Minibinder design against a tetracyclin repressor-like C-terminal domain

The site on this target mixes nonpolar side chains, mostly leucines, prolines and aromatics, with threonines, a histidine and the backbone groups of its loops. The chemical problem at such a surface is to shield the greasy parts from water without leaving buried polar groups short of hydrogen-bond partners. The target is the tetracyclin repressor-like C-terminal domain-containing protein from Actinophytocola oryzae, and the binder is a helical minibinder of 65 residues.

Target sequence: MPWPPAGECTWAASPDLRLPDLSATPREEVGRRIARHVLDRCDGDETLMALLRASVTNPAAAQRTREIFATQLGPAVVAIAPDDAAARAGLVAAQVLGLGLALTRYVLRLPPIVAMDRDTVVDWLAPTLQHYLTGTRRRTG

Starting binder sequence: NNSDEEQDALLDLLIPQAKVQIENKKDMRDDMKRDGSGSAADIEAVEAHIEFLEALLEFLKEERA

Folding the sequences together gives this model.
């Protein structure tokens, strides 16, 4: 645990997702609300993006990223979907951290994703996140 | 995007994810149509997203090749 408090501790100063209170959000709007919120955080939070970039190759950074989402996204999901909340939060995190947003738009900066305006990104993510949060969870097997 | 090795590692991570997400979103779209859980606008957005992901998958394969 000995990280240096000298000056800056990039990922120990720890991104806060600052998720909105989803229990106060109309149930049919939570997917859009999370999609917009995460997009705004990725645009405005260099510390979060540095952690996500490091997580690709650094196991400690990946562990920290996992902890942030488990401790912050998990409780927000419990508030609106206590049934299988951990699994639902994992699906949401995988969508927003990986292909759906962070790695493609902010780390790789793939031209087709970067060319989409922010409202279009939200419109495309929102139904998927809504389904993961409030829909019938798809069962495997 | 700084080194070819980092880009290749990310492409190798993302290509399988794109394939899985395309399948999952097609299943999600079919479920929304079957049980009426999505509006017409939601279904159109998911279908547009599927088409985009299919094009993105081909782009990723070309970048990796």
């Amino acid at each position: 645990m000995p990280w240096p408090p000298a000056g800056e501790c990039t990922w120990a100063a720890s991104p806060d997702l600052r998720l909105p209170d989803l229990s106060a959000t109309p149930r049919e709007e939570v997917g859009r609300r999370i999609a917009r919120h995460v997009l705004d955080r990725c645009d405005g939070d260099e510390t979060l993006m540095a952690l996500l970039r490091a997580s690709v190759t650094n196991p400690a950074a990946a562990q920290r990223t996992r902890e942030i989402f488990a401790t912050q996204l998990g409780p927000a999901v419990v508030a609106i979907a206590p049934d299988d909340a951990a699994a639902r939060a994992g699906l949401v995190a995988a969508q927003v951290l990986g292909l759906g947003l962070a790695l493609t738009r902010y780390v790789l900066r793939l031209p087709p994703i970067v060319a989409m305006d922010r409202d279009t990104v939200v419109d495309w993510l929102a139904p998927t996140l809504q389904h993961y949060l409030t829909g019938t969870r798809r069962r495997t097997g | 995007n700084n080194s070819d090795e980092e880009q290749d590692a990310l492409l190798d991570l993302l290509i399988p994810q794109a394939k899985v997400q395309i399948e999952n979103k097609k299943d999600m779209r079919d479920d929304m149509k079957r049980d009426g859980s999505g509006s017409a606008a939601d279904i159109e957005a998911v279908e547009a997203h599927i088409e985009f992901l299919e094009a993105l998958l081909e782009f990723l394969k070309e970048e990796r090749a």

All structures and binding changes here come from a computer model judging predicted interfaces, and none is measured. Each mutant carries one substitution and is compared with the reference, meaning the best design so far. The first reference is the starting design, which the model cannot place on the target with confidence.

Mutant 1. Swap in F59Y and the binder is predicted to bind much like the reference. The substitution adds a hydroxyl to an aromatic ring in the binder's second helix, making it more polar and able to hydrogen bond. Neither version has a dependable position on the target, so no contacts can be assigned to either ring. The reference stays the same.

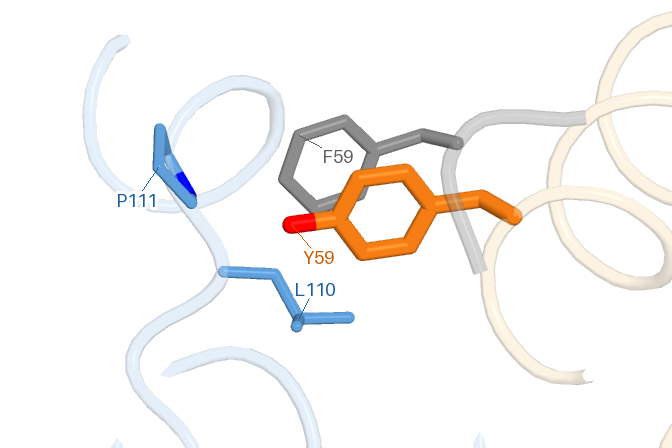
Close-up of F59Y with target L110 and P111, showing the old side chain in gray, the new one in orange and the target's residues in blue. Here and below, any dashes link polar atoms that lie close in one sampled model; only those that persist from model to model count as bonds in the text.

Mutant 2. L53M probably makes little difference to binding, according to the model. Methionine keeps this second-helix position nonpolar while replacing the branched leucine with a longer, more flexible chain. The docking is uncertain with either residue, and the substitution is not kept.

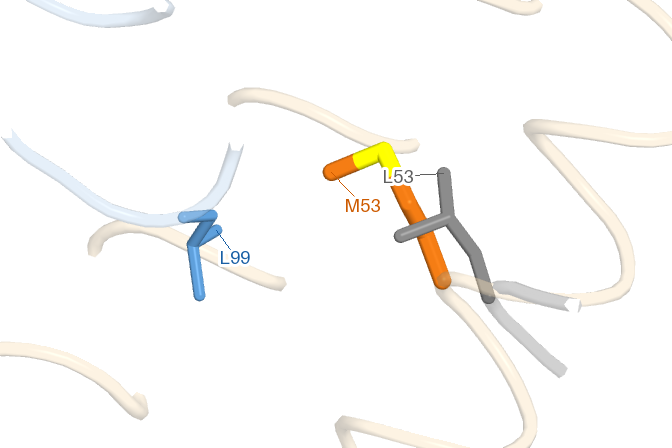
Close-up of L53M with target L99.

Mutant 3. Variant N24D is predicted to be roughly affinity-preserving. An amide in the binder's first helix becomes a negatively charged group of nearly the same shape. The complex remains poorly defined, so there is no evidence that the charge finds a partner. N24 stays.

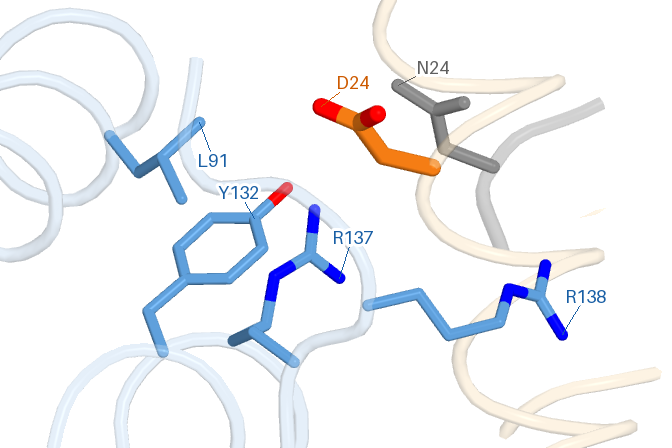
Close-up of N24D with target L91, Y132, R137 and R138.

Mutant 4. With L53I swapped in, modelled binding ends up about level with the reference. Isoleucine has the volume of leucine but branches next to the backbone. Like methionine at this position, it leaves the binder's placement unresolved and is set aside.

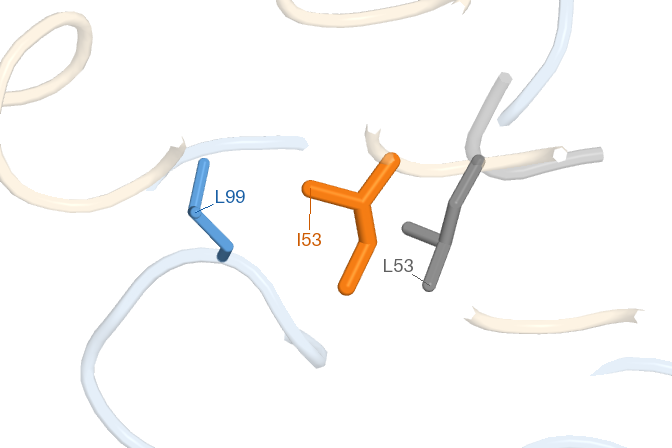
Close-up of L53I with target L99.

Mutant 5. L10V probably leaves binding about where it is, as modelled. The substitution shortens a nonpolar side chain early in the first helix by one carbon. No reliable interface appears before or after, and the reference keeps L10.

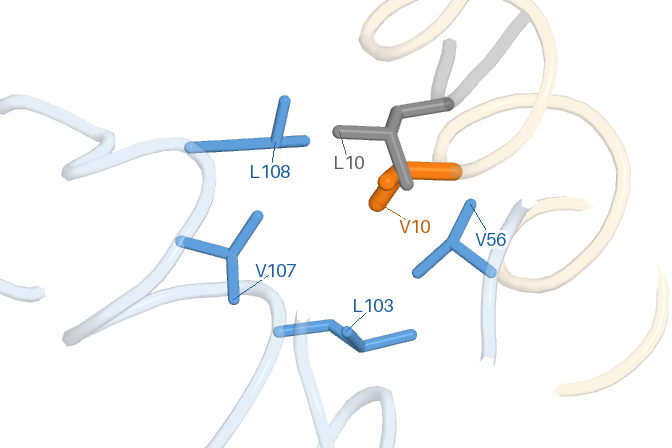
Close-up of L10V with target V56, L103, V107 and L108.

Mutant 6. Variant L10I is classed by the prediction as about affinity-neutral. It branches where valine does while retaining the bulk of leucine. The binder still has no settled orientation, so these mutants cannot show which shape suits the position. L10 again stays.

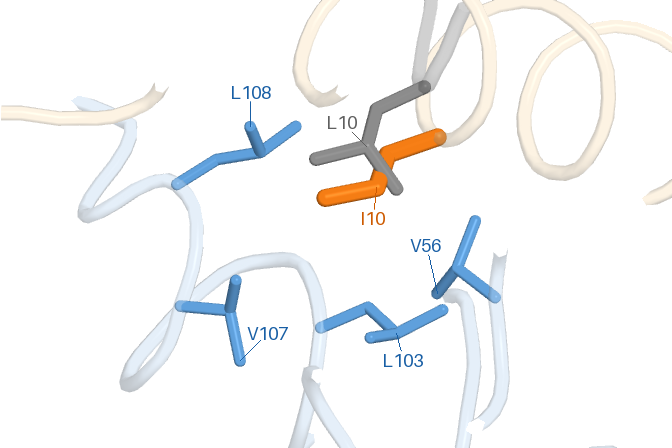
Close-up of L10I with target V56, L103, V107 and L108.

Mutant 7. Put in A48D and the binder is expected to bind about as well as the reference. A methyl group in the second helix becomes a carboxylate, which is costly to bury and less favorable to helix formation. With both complexes uncertain, the tie is weak evidence that an interface would accept this charge. It is not carried forward.

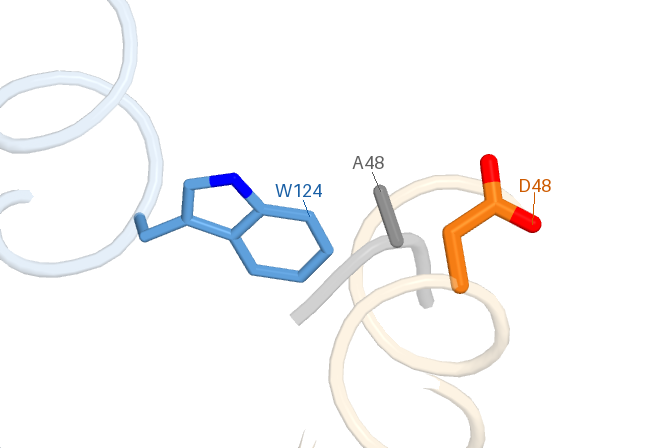
Close-up of A48D with target W124.

Mutant 8. D42E probably has no real effect on binding, going by the prediction. Glutamate holds the same negative charge one carbon farther from the start of the second helix. The extra reach brings no trustworthy contacts, and D42 is retained.

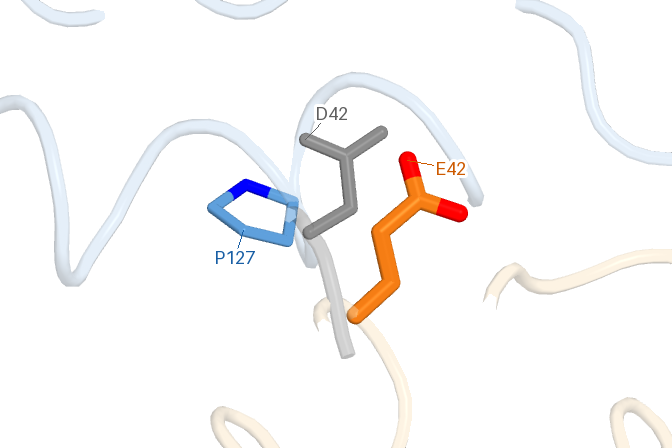
Close-up of D42E with target P127.

Mutant 9. Variant Q21N is computed to be essentially affinity-preserving. This first-helix side chain keeps its amide, which can donate and accept hydrogen bonds, on a shorter stem. The model cannot dock either version convincingly, so the starting design remains the reference.

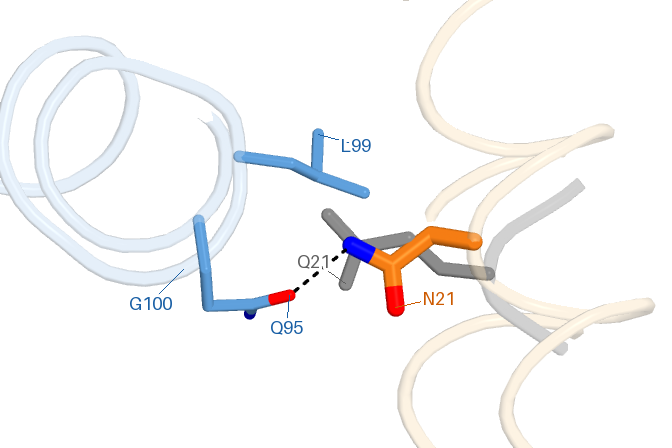
Close-up of Q21N with target Q95, L99 and G100.

Mutant 10. Swap in L53A and predicted binding ends up close to that of the reference. Alanine removes most of the nonpolar side chain, a loss that would often matter at an established interface. Here the placement is doubtful with or without the leucine, so there may be little to lose. L53 stays.

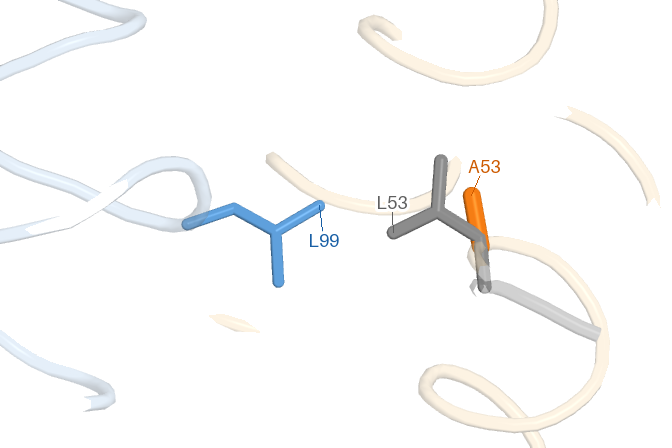
Close-up of L53A with target L99.

Mutant 11. L56V probably improves binding, by the model's estimate. With leucine at this second-helix position the binder has no reliable placement. With valine it docks, and V56 rests against target T104 and L110. A compact nonpolar group suits the threonine methyl and the leucine side chain, and the shorter residue may let the helix sit closer. That is an inference, since there are no dependable leucine contacts to compare. L56V is carried forward in the new reference.

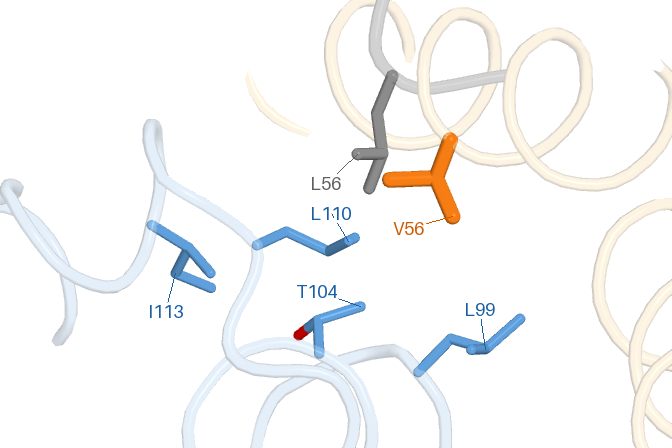
Close-up of L56V with target L99, T104, L110 and I113.

Mutant 12. Variant L53H is predicted to be affinity-lowering. In the reference, binder L53 lies against L99 in a target loop, a simple nonpolar pairing. With histidine the model no longer places the binder confidently, perhaps because a rigid, polar ring is a poor partner for leucine. The ties for methionine, isoleucine and alanine come from a design that was not docked to begin with, so they do not show that this position is freely changeable. L53 is kept.

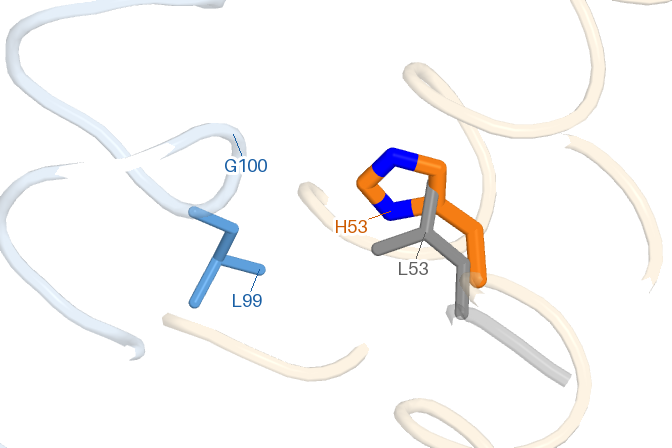
Close-up of L53H with target L99 and G100.

Mutant 13. Introduce Q21K and the binder ends up far weaker in the prediction. Binder Q21 only grazes target Q95, L99 and G100, yet with lysine the whole docking becomes uncertain. Such light contacts do not by themselves explain so large a loss. One possibility is that a long, charged side chain is hard to accommodate beside a loop with no acidic residue, where a neutral amide fits more easily. The reference keeps Q21.

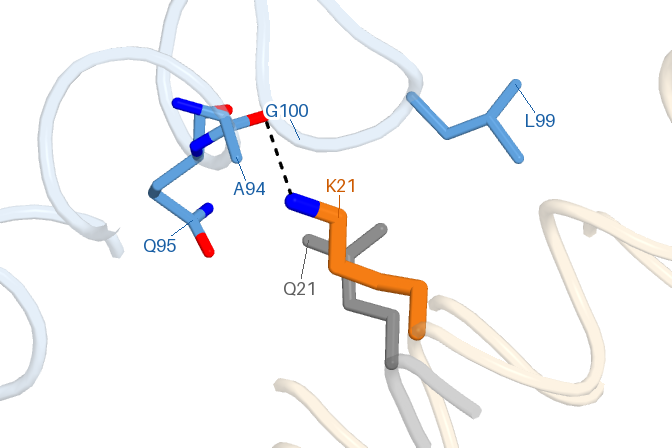
Close-up of Q21K with target A94, Q95, L99 and G100.

Mutant 14. A45V probably impairs binding, as computed. The methyl of binder A45 sits against the ring of target W124, and with valine the binder loses its defined position. Both residues are nonpolar, which points to shape as the likely cause. The added methyls may hold the second helix away from the tryptophan, and valine is also a poorer helix former. A45 stays.

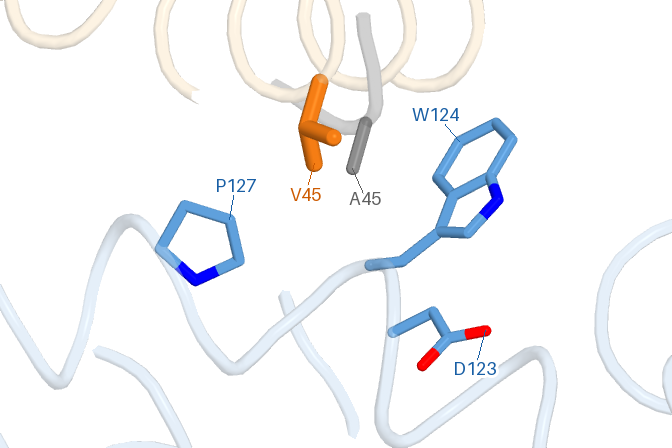
Close-up of A45V with target D123, W124 and P127.

Mutant 15. Variant M32D is modelled as strongly affinity-lowering. M32, late in the binder's first helix, just brushes target H131, while the aspartate mutant has no credible docked structure. Losing that faint contact hardly accounts for the result. A short, charged residue may instead unsettle the helix or its packing within the binder, though the contacts cannot confirm this. M32 is retained.

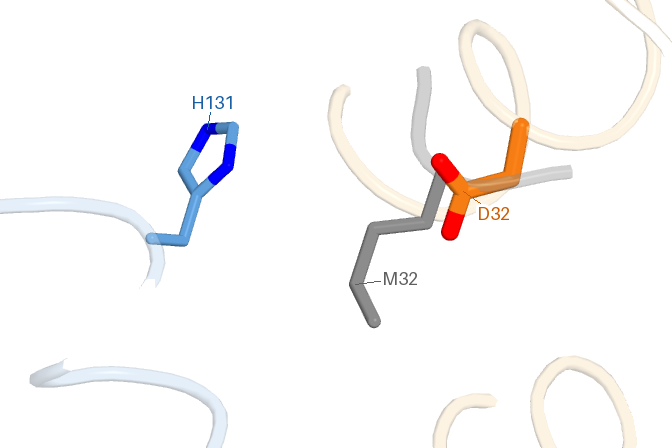
Close-up of M32D with target H131.

Mutant 16. Swap in A48F and the binder is predicted to end up weaker. Binder A48, one helical turn from A45, also rests on target W124. Phenylalanine could in principle stack with tryptophan, but the model instead loses confidence in the complex. Together with A45V, this suggests that the helix passes too close to W124 to make room for more bulk. The earlier A48D tie had no docked interface to disturb. A48 stays.

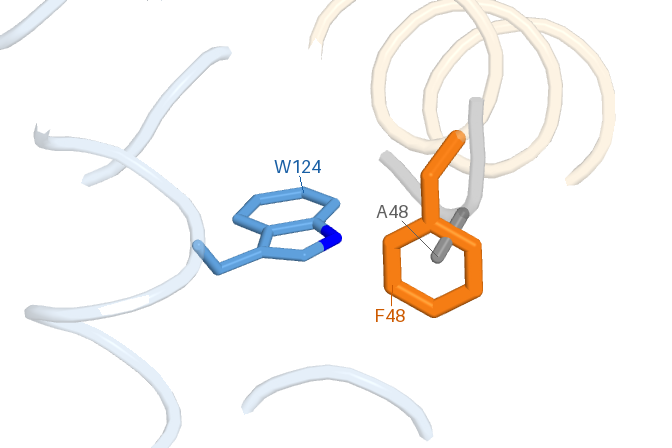
Close-up of A48F with target W124.

Mutant 17. M28V probably improves binding by a large margin, according to the model. In the reference, M28 in the binder's first helix contacts target T128 and H131. Valine keeps both and adds Y132. Elsewhere, binder D31 now lies against target H131 and hydrogen bonds to it, and binder L13 meets target P59. A shorter side chain that gains a neighbor suggests that the helix settles closer to the target, which could also explain the new contacts along its length. M28V joins L56V in the new reference.

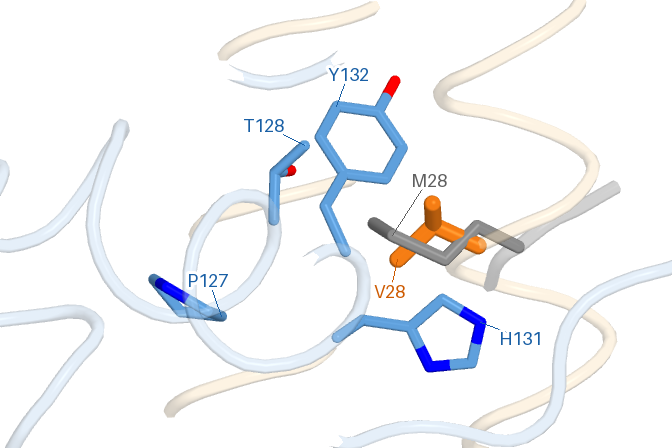
Close-up of M28V with target P127, T128, H131 and Y132.

Mutant 18. Variant H49N is predicted to be strongly affinity-lowering. H49, in the binder's second helix, hydrogen bonds to the backbone of target G100 and fits against both G100 and W124. Asparagine still touches W124 but loses G100 altogether. The contacts of binder L13 with target P59 and binder V46 with target P127 also disappear. Histidine seems to supply both the reach to bond with the loop and a flat ring to fill the space beside the tryptophan, which the shorter amide cannot match. H49 is kept.

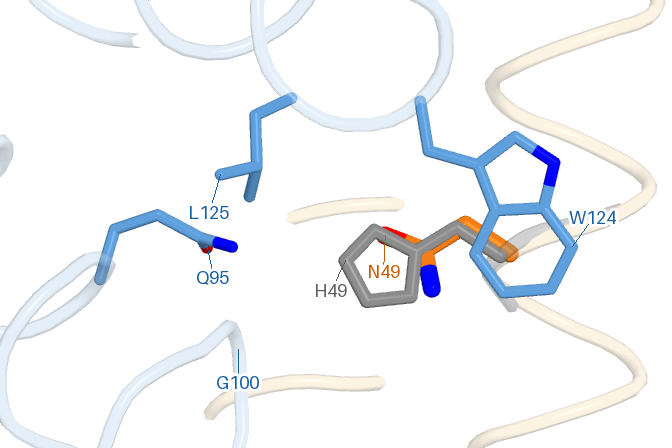
Close-up of H49N with target Q95, G100, W124 and L125.

Mutant 19. With E51K swapped in, the binder is expected to bind much like the reference. Neither residue at this second-helix position makes a lasting contact with the target, which probably explains why the charge reversal is tolerated. The contact between binder L13 and target P59 drops out with no evident cost, suggesting that it contributes little alone. The substitution is not carried forward.

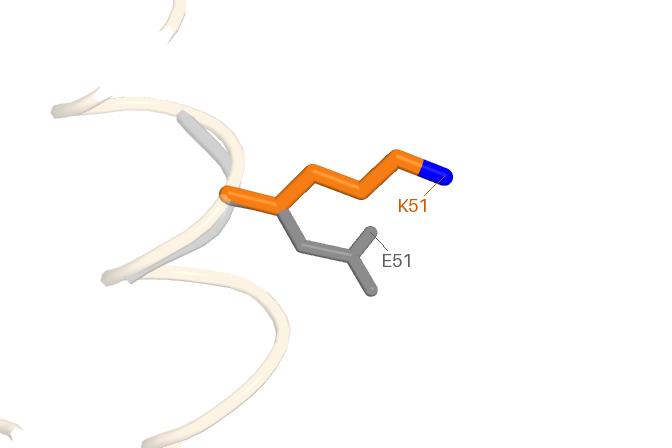
Close-up of E51K, with no target residue near enough to be drawn.

The best design overall is mutant 17, which carries L56V and M28V. It is predicted to bind far better than the starting design, and the model is confident of its interface.

Final binder sequence: NNSDEEQDALLDLLIPQAKVQIENKKDVRDDMKRDGSGSAADIEAVEAHIEFLEAVLEFLKEERA

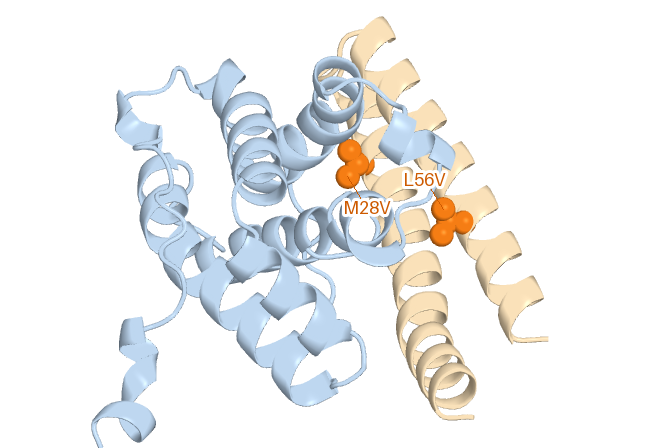
The whole final complex, with the target in pale blue, the binder in pale orange and the side chains that differ from the start as orange spheres.

The predictions for this target favor two closely seated helices with compact nonpolar residues at key points. Valine is preferred over the longer starting residue at binder position 28, against target T128, H131 and Y132, and at position 56, against target L110. Binder A45 and A48 appear best left small where they cross target W124. Larger nonpolar residues fit elsewhere: binder F52 covers target T104, P112, I113 and W124, binder L53 and L14 meet target L99, and binder L10 rests on target V56.

Among the polar contacts, the best supported is binder H49, whose ring reaches the backbone of target G100 while touching W124. In the final model, binder Q17 and Q21 also hydrogen bond to the target backbone at L99 and A94, respectively, while binder K25 bonds to target T128 and binder D31 to target H131. Q17, K25 and D31 are not tested by substitution, so their individual worth is unknown.

The predictions disfavor extra bulk at binder positions 45 and 48, histidine at 53, asparagine at 49, lysine at 21 and aspartate at 32, even though the last two replace residues that make only faint contact. Position 51, away from the interface, accepts either charge. Substitutions that tie in an undocked design should be treated as untested at the finished interface.